# A nanobody against aminoglycoside N(6')-acetyltransferase type 1

The starting design was a 119-residue nanobody seated against aminoglycoside N(6')-acetyltransferase type 1 from Alphaproteobacteria. All structures and effects described here were computed, and none was confirmed by experiment.

Target sequence: MTGSDEVVIREASKEDASLWCHLRLGLWSGDGRDAHGEAIARMLADREKGAGRTAFLAFVEGAACAFIELSLRQDYVNGCDTSPVAFIEGISVAEDFRRRGLAKALIEAACDWARSRGCTEIASDAALSNHTSHRMHLASGFEETERVVYFRRWV

Starting nanobody: QVQLQESGGGLVQAGGSLRLSCAASGYNFSSLELAWYRQAPGKEREFVAAIDDVGKTEYADSVKGRFTISRDNAKNTVYLQMNSLKPEDTAVYYCAATDLANAFGDPYWGQGTQVTVSS

This is the structural model for those sequences.
């Protein structure tokens, strides 16, 4: 099974938009395909203007099967000591491709991107009650830094 | 789209046992990590046990040796066998499902079932 072990990770381009949209629908199924297509177009346009946004796709046997979306955050980021930091906005691995190290490989690509942008920290967050995400963050080389409580008042 | 329904809660004497069930519908059960959480009045929801898609289990320290999580993929059901129950185990127990394809995504939650352990 030689083809199933070949993994290519590369920065997403506009030619990837349809495949990327399909993967986003798997992650954020509450939004429609048109909304995801518009979000992708905006991210690509922002990246072209030099905004700190990008995505990486993972391909196995030529099929796009995973992605990570990244931003640079210039303001204070909870749990970080520097600015700017890279931030993981989303990461997904298609069901048939789990347990092949794709999430870790995408995070390593994200770390390389962060370093290329002059960052020394990459950040993420997870809901306090999301034990699975906490475990996966730790397995990917993250450490928990702080827990925060949000308050809101309607006006 | 994903629905989780817990059952099997109730009132039990300390030292007793209960078995909770959680039936899932609306998605591919065999691809999920299933978990139980609990929430006592005035406390945060806490992790109890999880079982991944290949049957590997994890337990909170407070329940190790007393609770057993298991799954039946043919019935789309996850179970929590609770033995040697203590009053401290009194809580609403929630079933949770995480699609492992969504590595950092939020779990789907059930509505919860009350477990009350009397002394």
């Amino acid at each position: 099974m030689t083809g199933s072990d070949e993994v290519v990770i590369r920065e997403a381009s506009k030619e990837d938009a349809s495949l990327w949209c399909h993967l986003r629908l798997g992650l954020w199924s509450g939004d429609g395909r048109d909304a995801h297509g518009e979000a992708i177009a905006r991210m690509l346009a922002d990246r072209e203007k030099g905004a700190g946004r990008t995505a990486f796709l993972a391909f196995v046997e030529g099929a796009a099967c995973a992605f990570i979306e990244l931003s640079l955050r210039q303001d204070y980021v909870n749990g970080c000591d520097t600015s700017p930091v890279a931030f993981i906005e989303g990461i997904s691995v298609a069901e048939d491709f789990r347990r092949r190290g794709l999430a870790k490989a995408l995070i390593e690509a994200a770390c390389d991107w962060a370093r290329s942008r002059g960052c020394t920290e990459i950040a993420s967050d997870a809901a306090l009650s999301n034990h699975t995400s906490h475990r996966m963050h730790l397995a990917s080389g993250f450490e928990e830094t702080e827990r925060v409580v949000y308050f809101r008042r309607w006006v | 789209q994903v629905q989780l329904q817990e059952s099997g809660g109730g009132l039990v004497q300390a030292g007793g046992s209960l078995r909770l069930s959680c039936a899932a519908s609306g998605y591919n059960f065999s691809s999920l990590e299933l978990a139980w959480y609990r929430q006592a009045p005035g406390k945060e929801r806490e992790f109890v046990a999880a079982i991944d898609d290949v049957g590997k289990t994890e337990y909170a320290d407070s329940v190790k040796g007393r609770f057993t999580i298991s799954r039946d993929n043919a019935k789309n059901t996850v179970y929590l066998q609770m033995n040697s129950l203590k009053p401290e185990d009194t809580a609403v127990y929630y079933c949770a499902a995480t699609d492992l394809a969504n590595a950092f995504g939020d779990p789907y939650w059930g509505q919860g079932t009350q477990v009350t352990v009397s002394s």

With each chain numbered sequentially, CDR3 laid Phe104 against the target's Ile91, Met136 and His137, while the backbone of its Ala101 hydrogen-bonded to the target strand at Ser92 and Val93. From CDR2, Asp52 and Asp53 paired with target Arg99, with Asp53 also reaching Arg98. The binder's Glu33 and Glu58 formed salt bridges to target Arg135, and framework Tyr37 and Phe47 leaned on target His131.

## The loops facing target Glu95, Arg98 and Arg99

The interaction made by the S31L+A103L mutant was predicted to lose much of the starting design's strength. Binder Ser31 had rested on target Glu95, and binder Ala103 on target Met136. The mutant could not be placed reliably, so the loss could not be traced to either leucine.

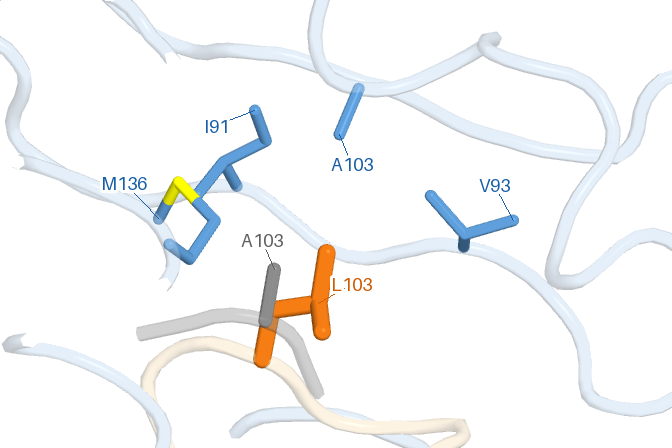
The A103L replacement, with the old side chain in gray, the new one in orange, and target Ile91, Val93, Ala103 and Met136 in blue. These views use one predicted model apiece and draw its polar contacts as dashes; the text goes by what most predictions agree on, which may be fewer bonds.

After V54L+D99L, the predicted affinity was much higher, and both replacements were carried forward. Leu54 lay against target Arg99 as valine had. Binder Asp99 had lacked a steady partner, whereas Leu99 grazed target Gly26 and Leu27. The hydrogen bond to target Glu95 also passed from binder Asn28 to Ser31. Shedding a charge near a nonpolar surface may have helped, but these modest contact changes hardly explained so large a gain.

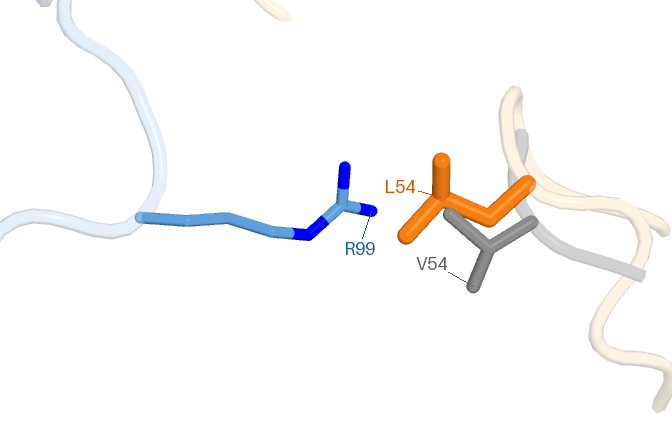
The V54L replacement beside target Arg99.

Owing to Y27W+D53S, the modelled complex weakened sharply. Binder Tyr27 had made no steady contact, while Asp53 had formed salt bridges with target Arg98 and Arg99. No dependable pose emerged. Losing the acid was a plausible cause, though the bulky tryptophan could have contributed.

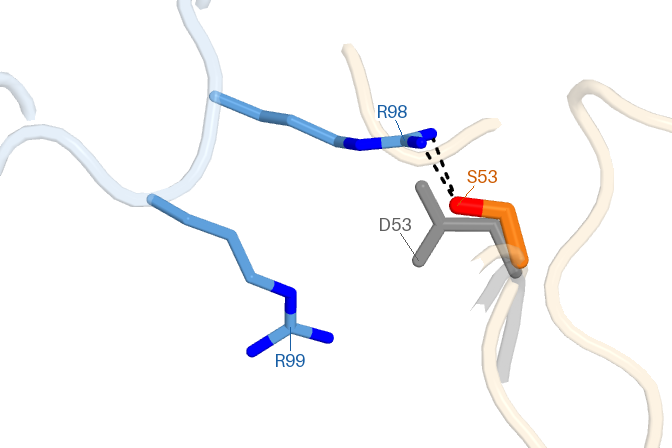
The D53S replacement with target Arg98 and Arg99.

Adding L100Q to the binder was expected to make binding far weaker. Leu100 had lain along target Arg98, and the mutant had no well-defined position on the target. A polar amide was probably a poor substitute for leucine against the aliphatic stem of that arginine.

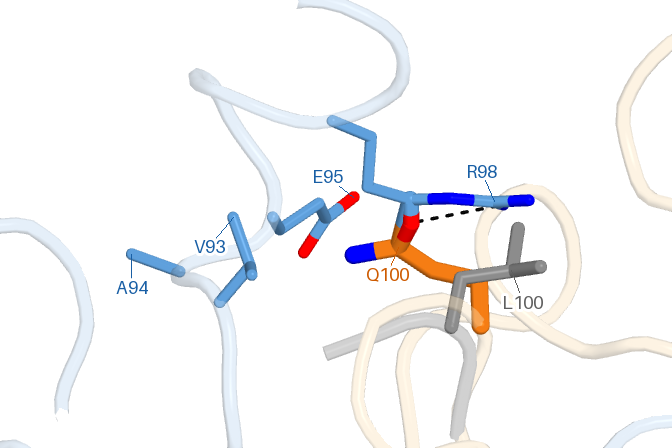
The L100Q replacement near target Val93, Glu95 and Arg98.

## CDR3 from target Asn130 to the hydrophobic patch

In the calculations, P107H appeared to compromise binding severely. Pro107 had sat against target Asn130, and the histidine mutant could not be positioned with confidence. Because proline restricts the backbone, it may have been shaping CDR3 as well as providing a contact.

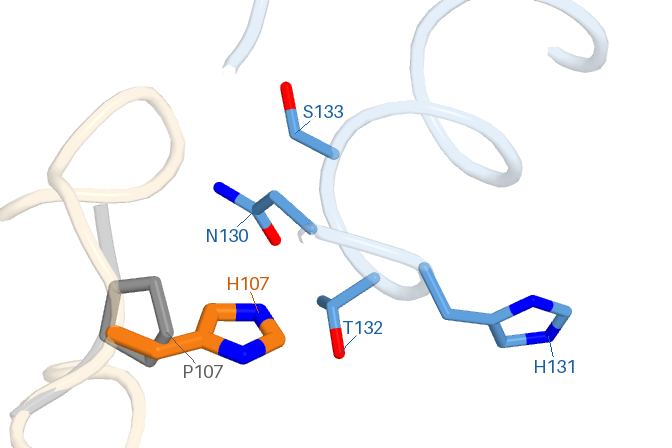
The P107H mutant laid onto the earlier design's pose, with target Asn130, His131, Thr132 and Ser133.

The computed interaction of the A103S+P107G mutant fell far below that of the best design so far. The old side chains had touched target Met136 and Asn130, respectively, and no reliable new arrangement was found. A hydroxyl beside methionine and a more flexible loop were both possible liabilities.

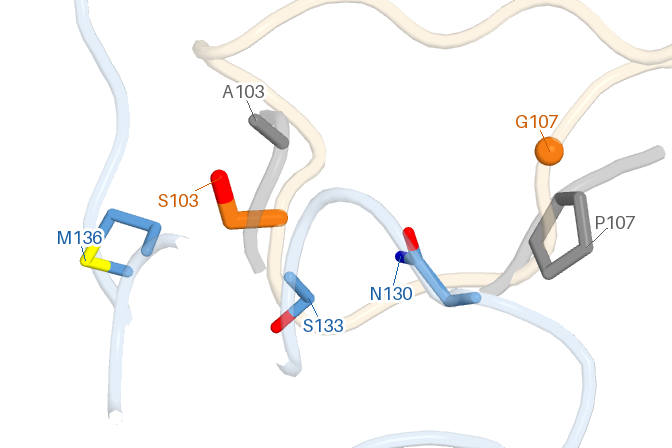
The A103S+P107G replacements with target Asn130, Ser133 and Met136.

After F104Y, the modelled affinity was much lower. Phe104 had nestled among target Ile91, Met136 and His137, with its backbone hydrogen-bonded to Ser133. The mutant's pose was uncertain, suggesting that this largely nonpolar site had neither room nor a partner for the added hydroxyl.

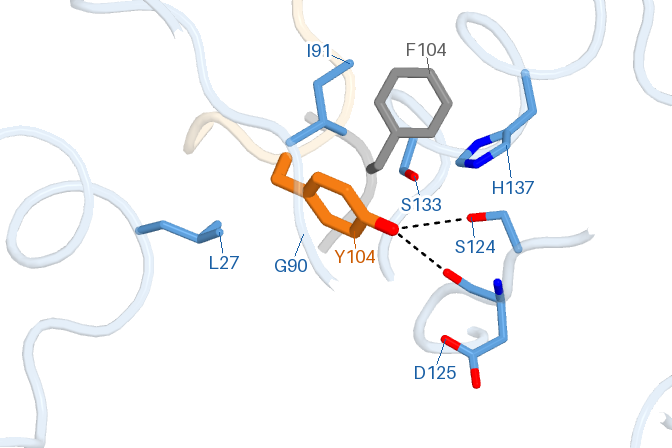
The F104Y replacement amid target Ile91, Ser124, Ser133 and His137.

With L100I+A103V, the predicted complex strengthened, and this became the best design so far. Where Leu100 had leaned on target Arg98, Ile100 leaned on Glu95 and held Arg98 through a backbone hydrogen bond. Val103 gave up alanine's contact with target Met136 for the target's Ile91, Ser92, Val93 and Ala103, and formed a main-chain hydrogen bond with Ile91.

Binder Phe104 also reached target Ile88 and Phe142, and binder Asp106 bonded to Asn130, although Ser31 lost its packing against target Glu95. The loop seemed better seated along the strand, but neither replacement could be credited alone.

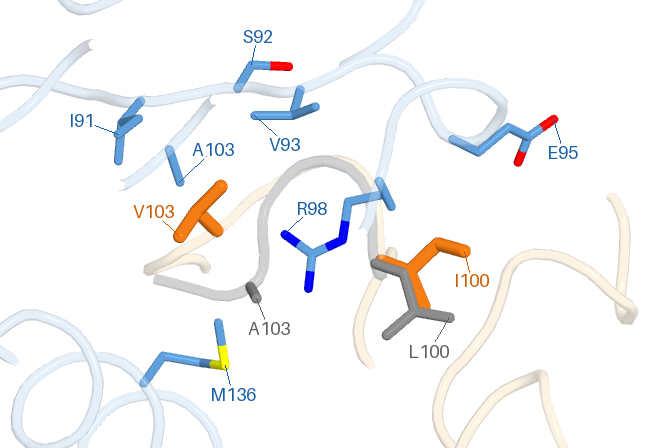
The L100I+A103V replacements with target Ile91, Ser92, Val93, Glu95 and Arg98.

Introducing F104I+G105D was expected to weaken binding greatly. Phe104 had by then been surrounded by target Ile88, Ile91, Met136, His137 and Phe142, and the Gly105 backbone had bonded to target Asn130. The mutant gave no trustworthy pose. Isoleucine may have underfilled the pocket, or aspartate may have disturbed a turn that needed glycine.

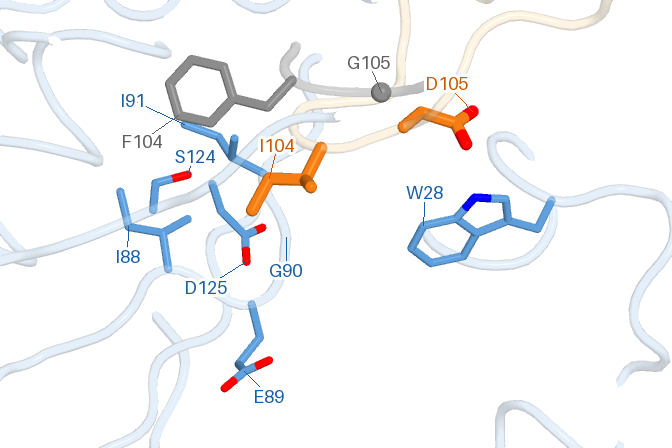
The F104I+G105D mutant laid onto the earlier design's pose, near target Trp28, Ile88, Ile91 and Asp125.

By the same calculations, V103L appeared to boost binding, and it was kept. Leu103 preserved the main-chain bond to target Ile91 and the packing along Ile91, Ser92 and Val93, while exchanging the target's Ala103 for Met136. Binder Ser31 returned to target Glu95, and Asp106 lost its bond to target Asn130. The longer side chain probably helped by spanning strand and helix. Leucine's poor showing in S31L+A103L therefore seemed to reflect Leu31 or the earlier surrounding sequence.

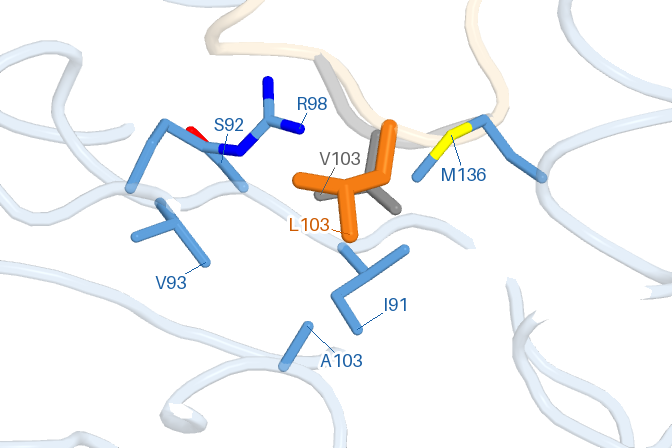
The V103L replacement with target Ile91, Val93, Ala103 and Met136.

## The target strand and its flanks

The interaction made by the S31T+L103I mutant was predicted to keep about the strength of the best design so far, which stayed unchanged. Thr31 touched target Glu95 as serine had. Ile103 retained the strand contacts but met the target's Arg98 and Ala103 in place of Met136, apparently a fair exchange.

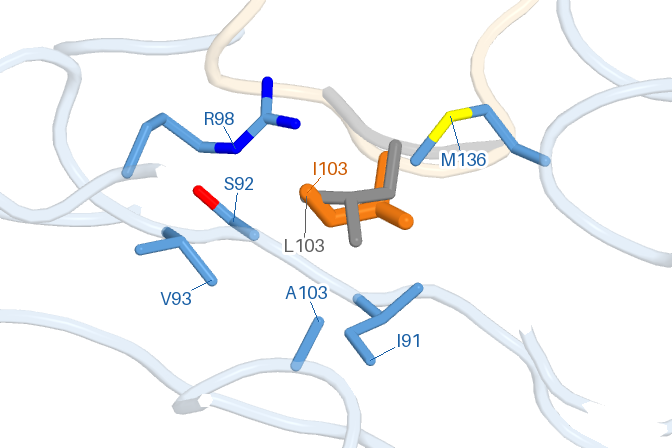
The L103I replacement with target Ile91, Arg98, Ala103 and Met136.

After N102M, the computed affinity was far lower. Asn102 had rested against target Leu27, and the mutant found no convincing placement. That contact did not explain the result, since methionine would ordinarily suit a leucine neighbor.

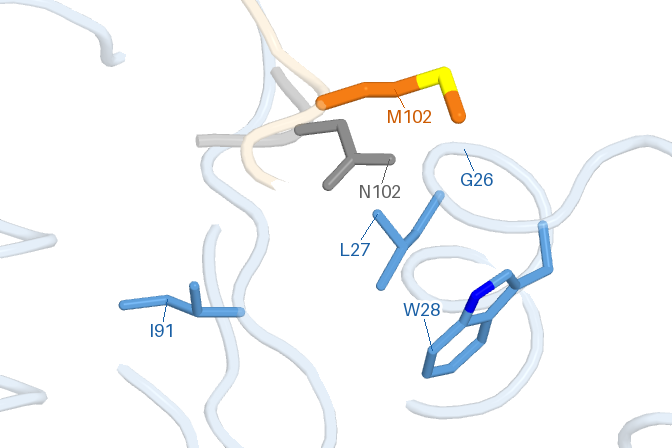
The N102M replacement near target Gly26, Leu27, Trp28 and Ile91.

Owing to S31D+I100S, the modelled complex weakened greatly. Asp31 still touched target Glu95, but now brought like charges together. Ser100 kept the backbone bond to target Arg98 and settled against that residue, losing isoleucine's contact with Glu95. New links from binder Asp53 to target Arg98 and from Asp106 to target Asn130 did not compensate. Repulsion and lost nonpolar bulk could each have mattered.

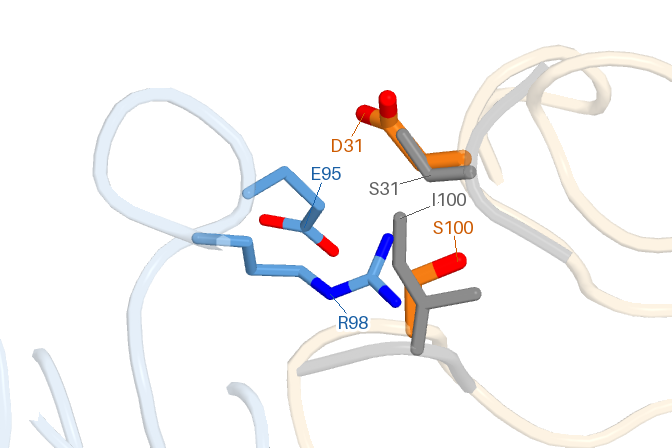
The S31D+I100S replacements beside target Glu95 and Arg98.

Adding N102K+P107T was expected to leave binding much weaker. Asn102 and Pro107 had contacted target Leu27 and Asn130, respectively, and the mutant's placement was unresolved. Each position had already fared badly when changed alone, so either could have been responsible.

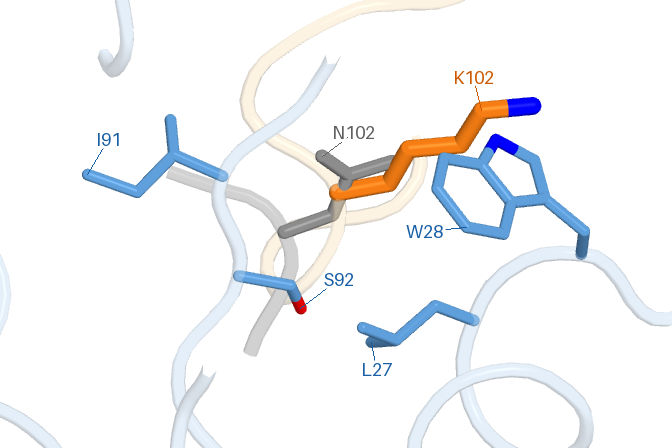
The N102K replacement with target Leu27, Trp28, Ile91 and Ser92.

## The polar rim and the nonpolar center

As modelled, Y27K+E33L appeared to compromise binding badly. In the best design so far, binder Tyr27 hydrogen-bonded to target Glu95, while Glu33 bonded to target Thr132 and paired with Arg135. Leucine could make neither of glutamate's polar interactions, a likely cost, but no firm pose emerged and the lysine's share remained unknown.

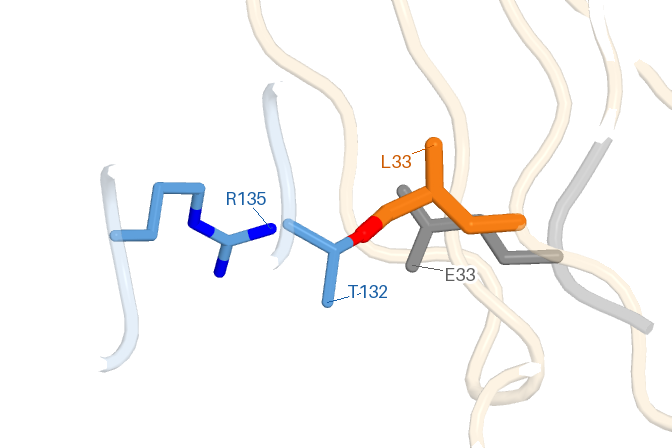
The E33L replacement facing target Thr132 and Arg135.

The interaction of the L99H+F104Q mutant lost a great deal of predicted strength. Binder Leu99 had only brushed target Leu27, whereas Phe104 had occupied the pocket around target Ile91 and Phe142. The mutant could not be seated reliably. Putting an amide in place of the ring seemed the likelier cause, though it was not tested alone.

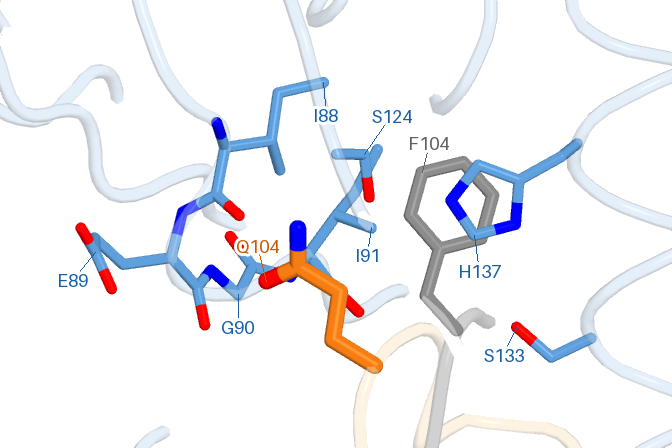
The F104Q replacement laid onto the earlier design's pose, with target Ile88, Ile91, Ser133 and His137.

After L54P+L103V, the expected affinity was much lower. Leu54 had contacted target Arg99, and Leu103 the target strand and Met136, but the mutant had no credible pose. An otherwise identical design with Leu54 and Val103 had been well seated earlier. This pointed to proline, perhaps distorting CDR2, as an added cost beyond the return to valine.

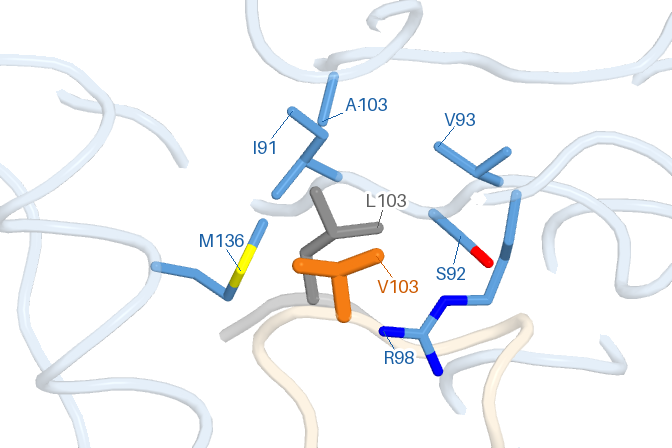
The L103V replacement with target Ile91, Ser92, Val93 and Met136.

With I100G+L103F, the computed complex weakened markedly. Gly100 kept the backbone bond to target Arg98 but lost the packing against Glu95. Phe103 held on to target Ile91 and Met136 and reached the target's Ala103, yet left Ser92 and Val93, while binder Phe104 lost target Ile88. Links from binder Asp53 to Arg98 and Asp106 to Asn130 again appeared without rescuing the design. The ring may have crowded its neighbor, or glycine may have loosened the loop.

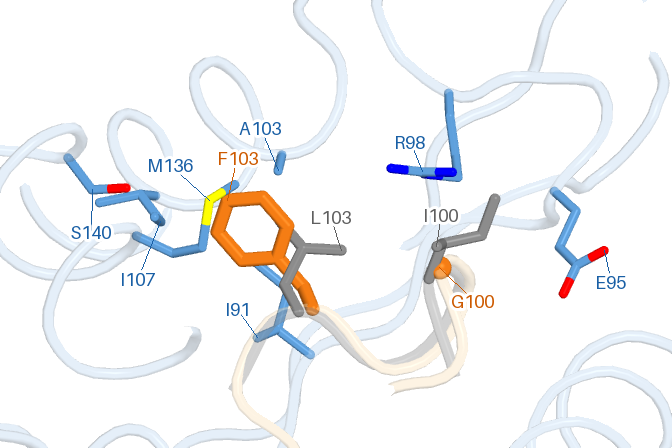
The I100G+L103F replacements with target Ile91, Glu95, Arg98, Ala103 and Met136.

## The interface as a whole

The best design overall carried V54L+D99L+L100I+A103L and was predicted to bind far better than the start, in a confidently modelled pose.

Final nanobody: QVQLQESGGGLVQAGGSLRLSCAASGYNFSSLELAWYRQAPGKEREFVAAIDDLGKTEYADSVKGRFTISRDNAKNTVYLQMNSLKPEDTAVYYCAATLIANLFGDPYWGQGTQVTVSS

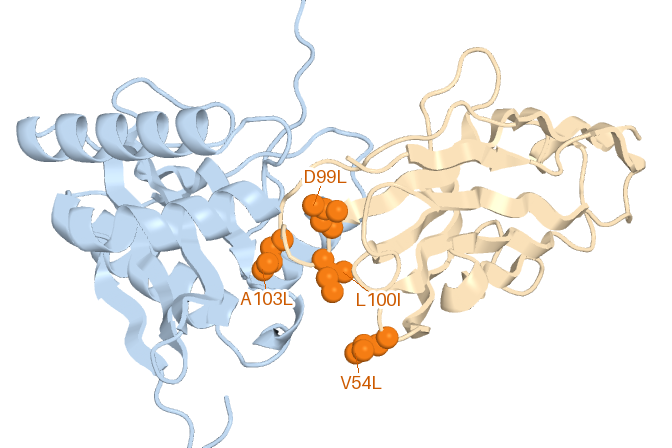
The final complex, with the target in pale blue, the binder in pale orange and the side chains that differ from the start as orange spheres.

The predictions favored a CDR3 that paired its backbone with the target strand from Ile91 to Val93 and covered the adjoining nonpolar surface. That meant phenylalanine at binder position 104, a branched aliphatic residue at 100, and a medium aliphatic one at 103, where leucine surpassed valine and isoleucine looked comparable. Leucines at 54 and 99 were favored as a pair, and Asn102, Gly105 and Pro107 were best left alone.

Around this center, the favored designs kept binder acids at 33 and 58 for target Arg135 and at 52 and 53 for Arg99, framework aromatics against target His131, and a small neutral residue at 31 beside target Glu95. The predictions argued against tyrosine at binder position 104, glutamine at 100, methionine at 102, histidine at 107 and proline at 54. On the less direct evidence of paired replacements, they also disfavored an acid or leucine at 31, a tiny residue at 100, an aromatic ring at 103, and loss of the ring at 104 or the acids at 33 and 53.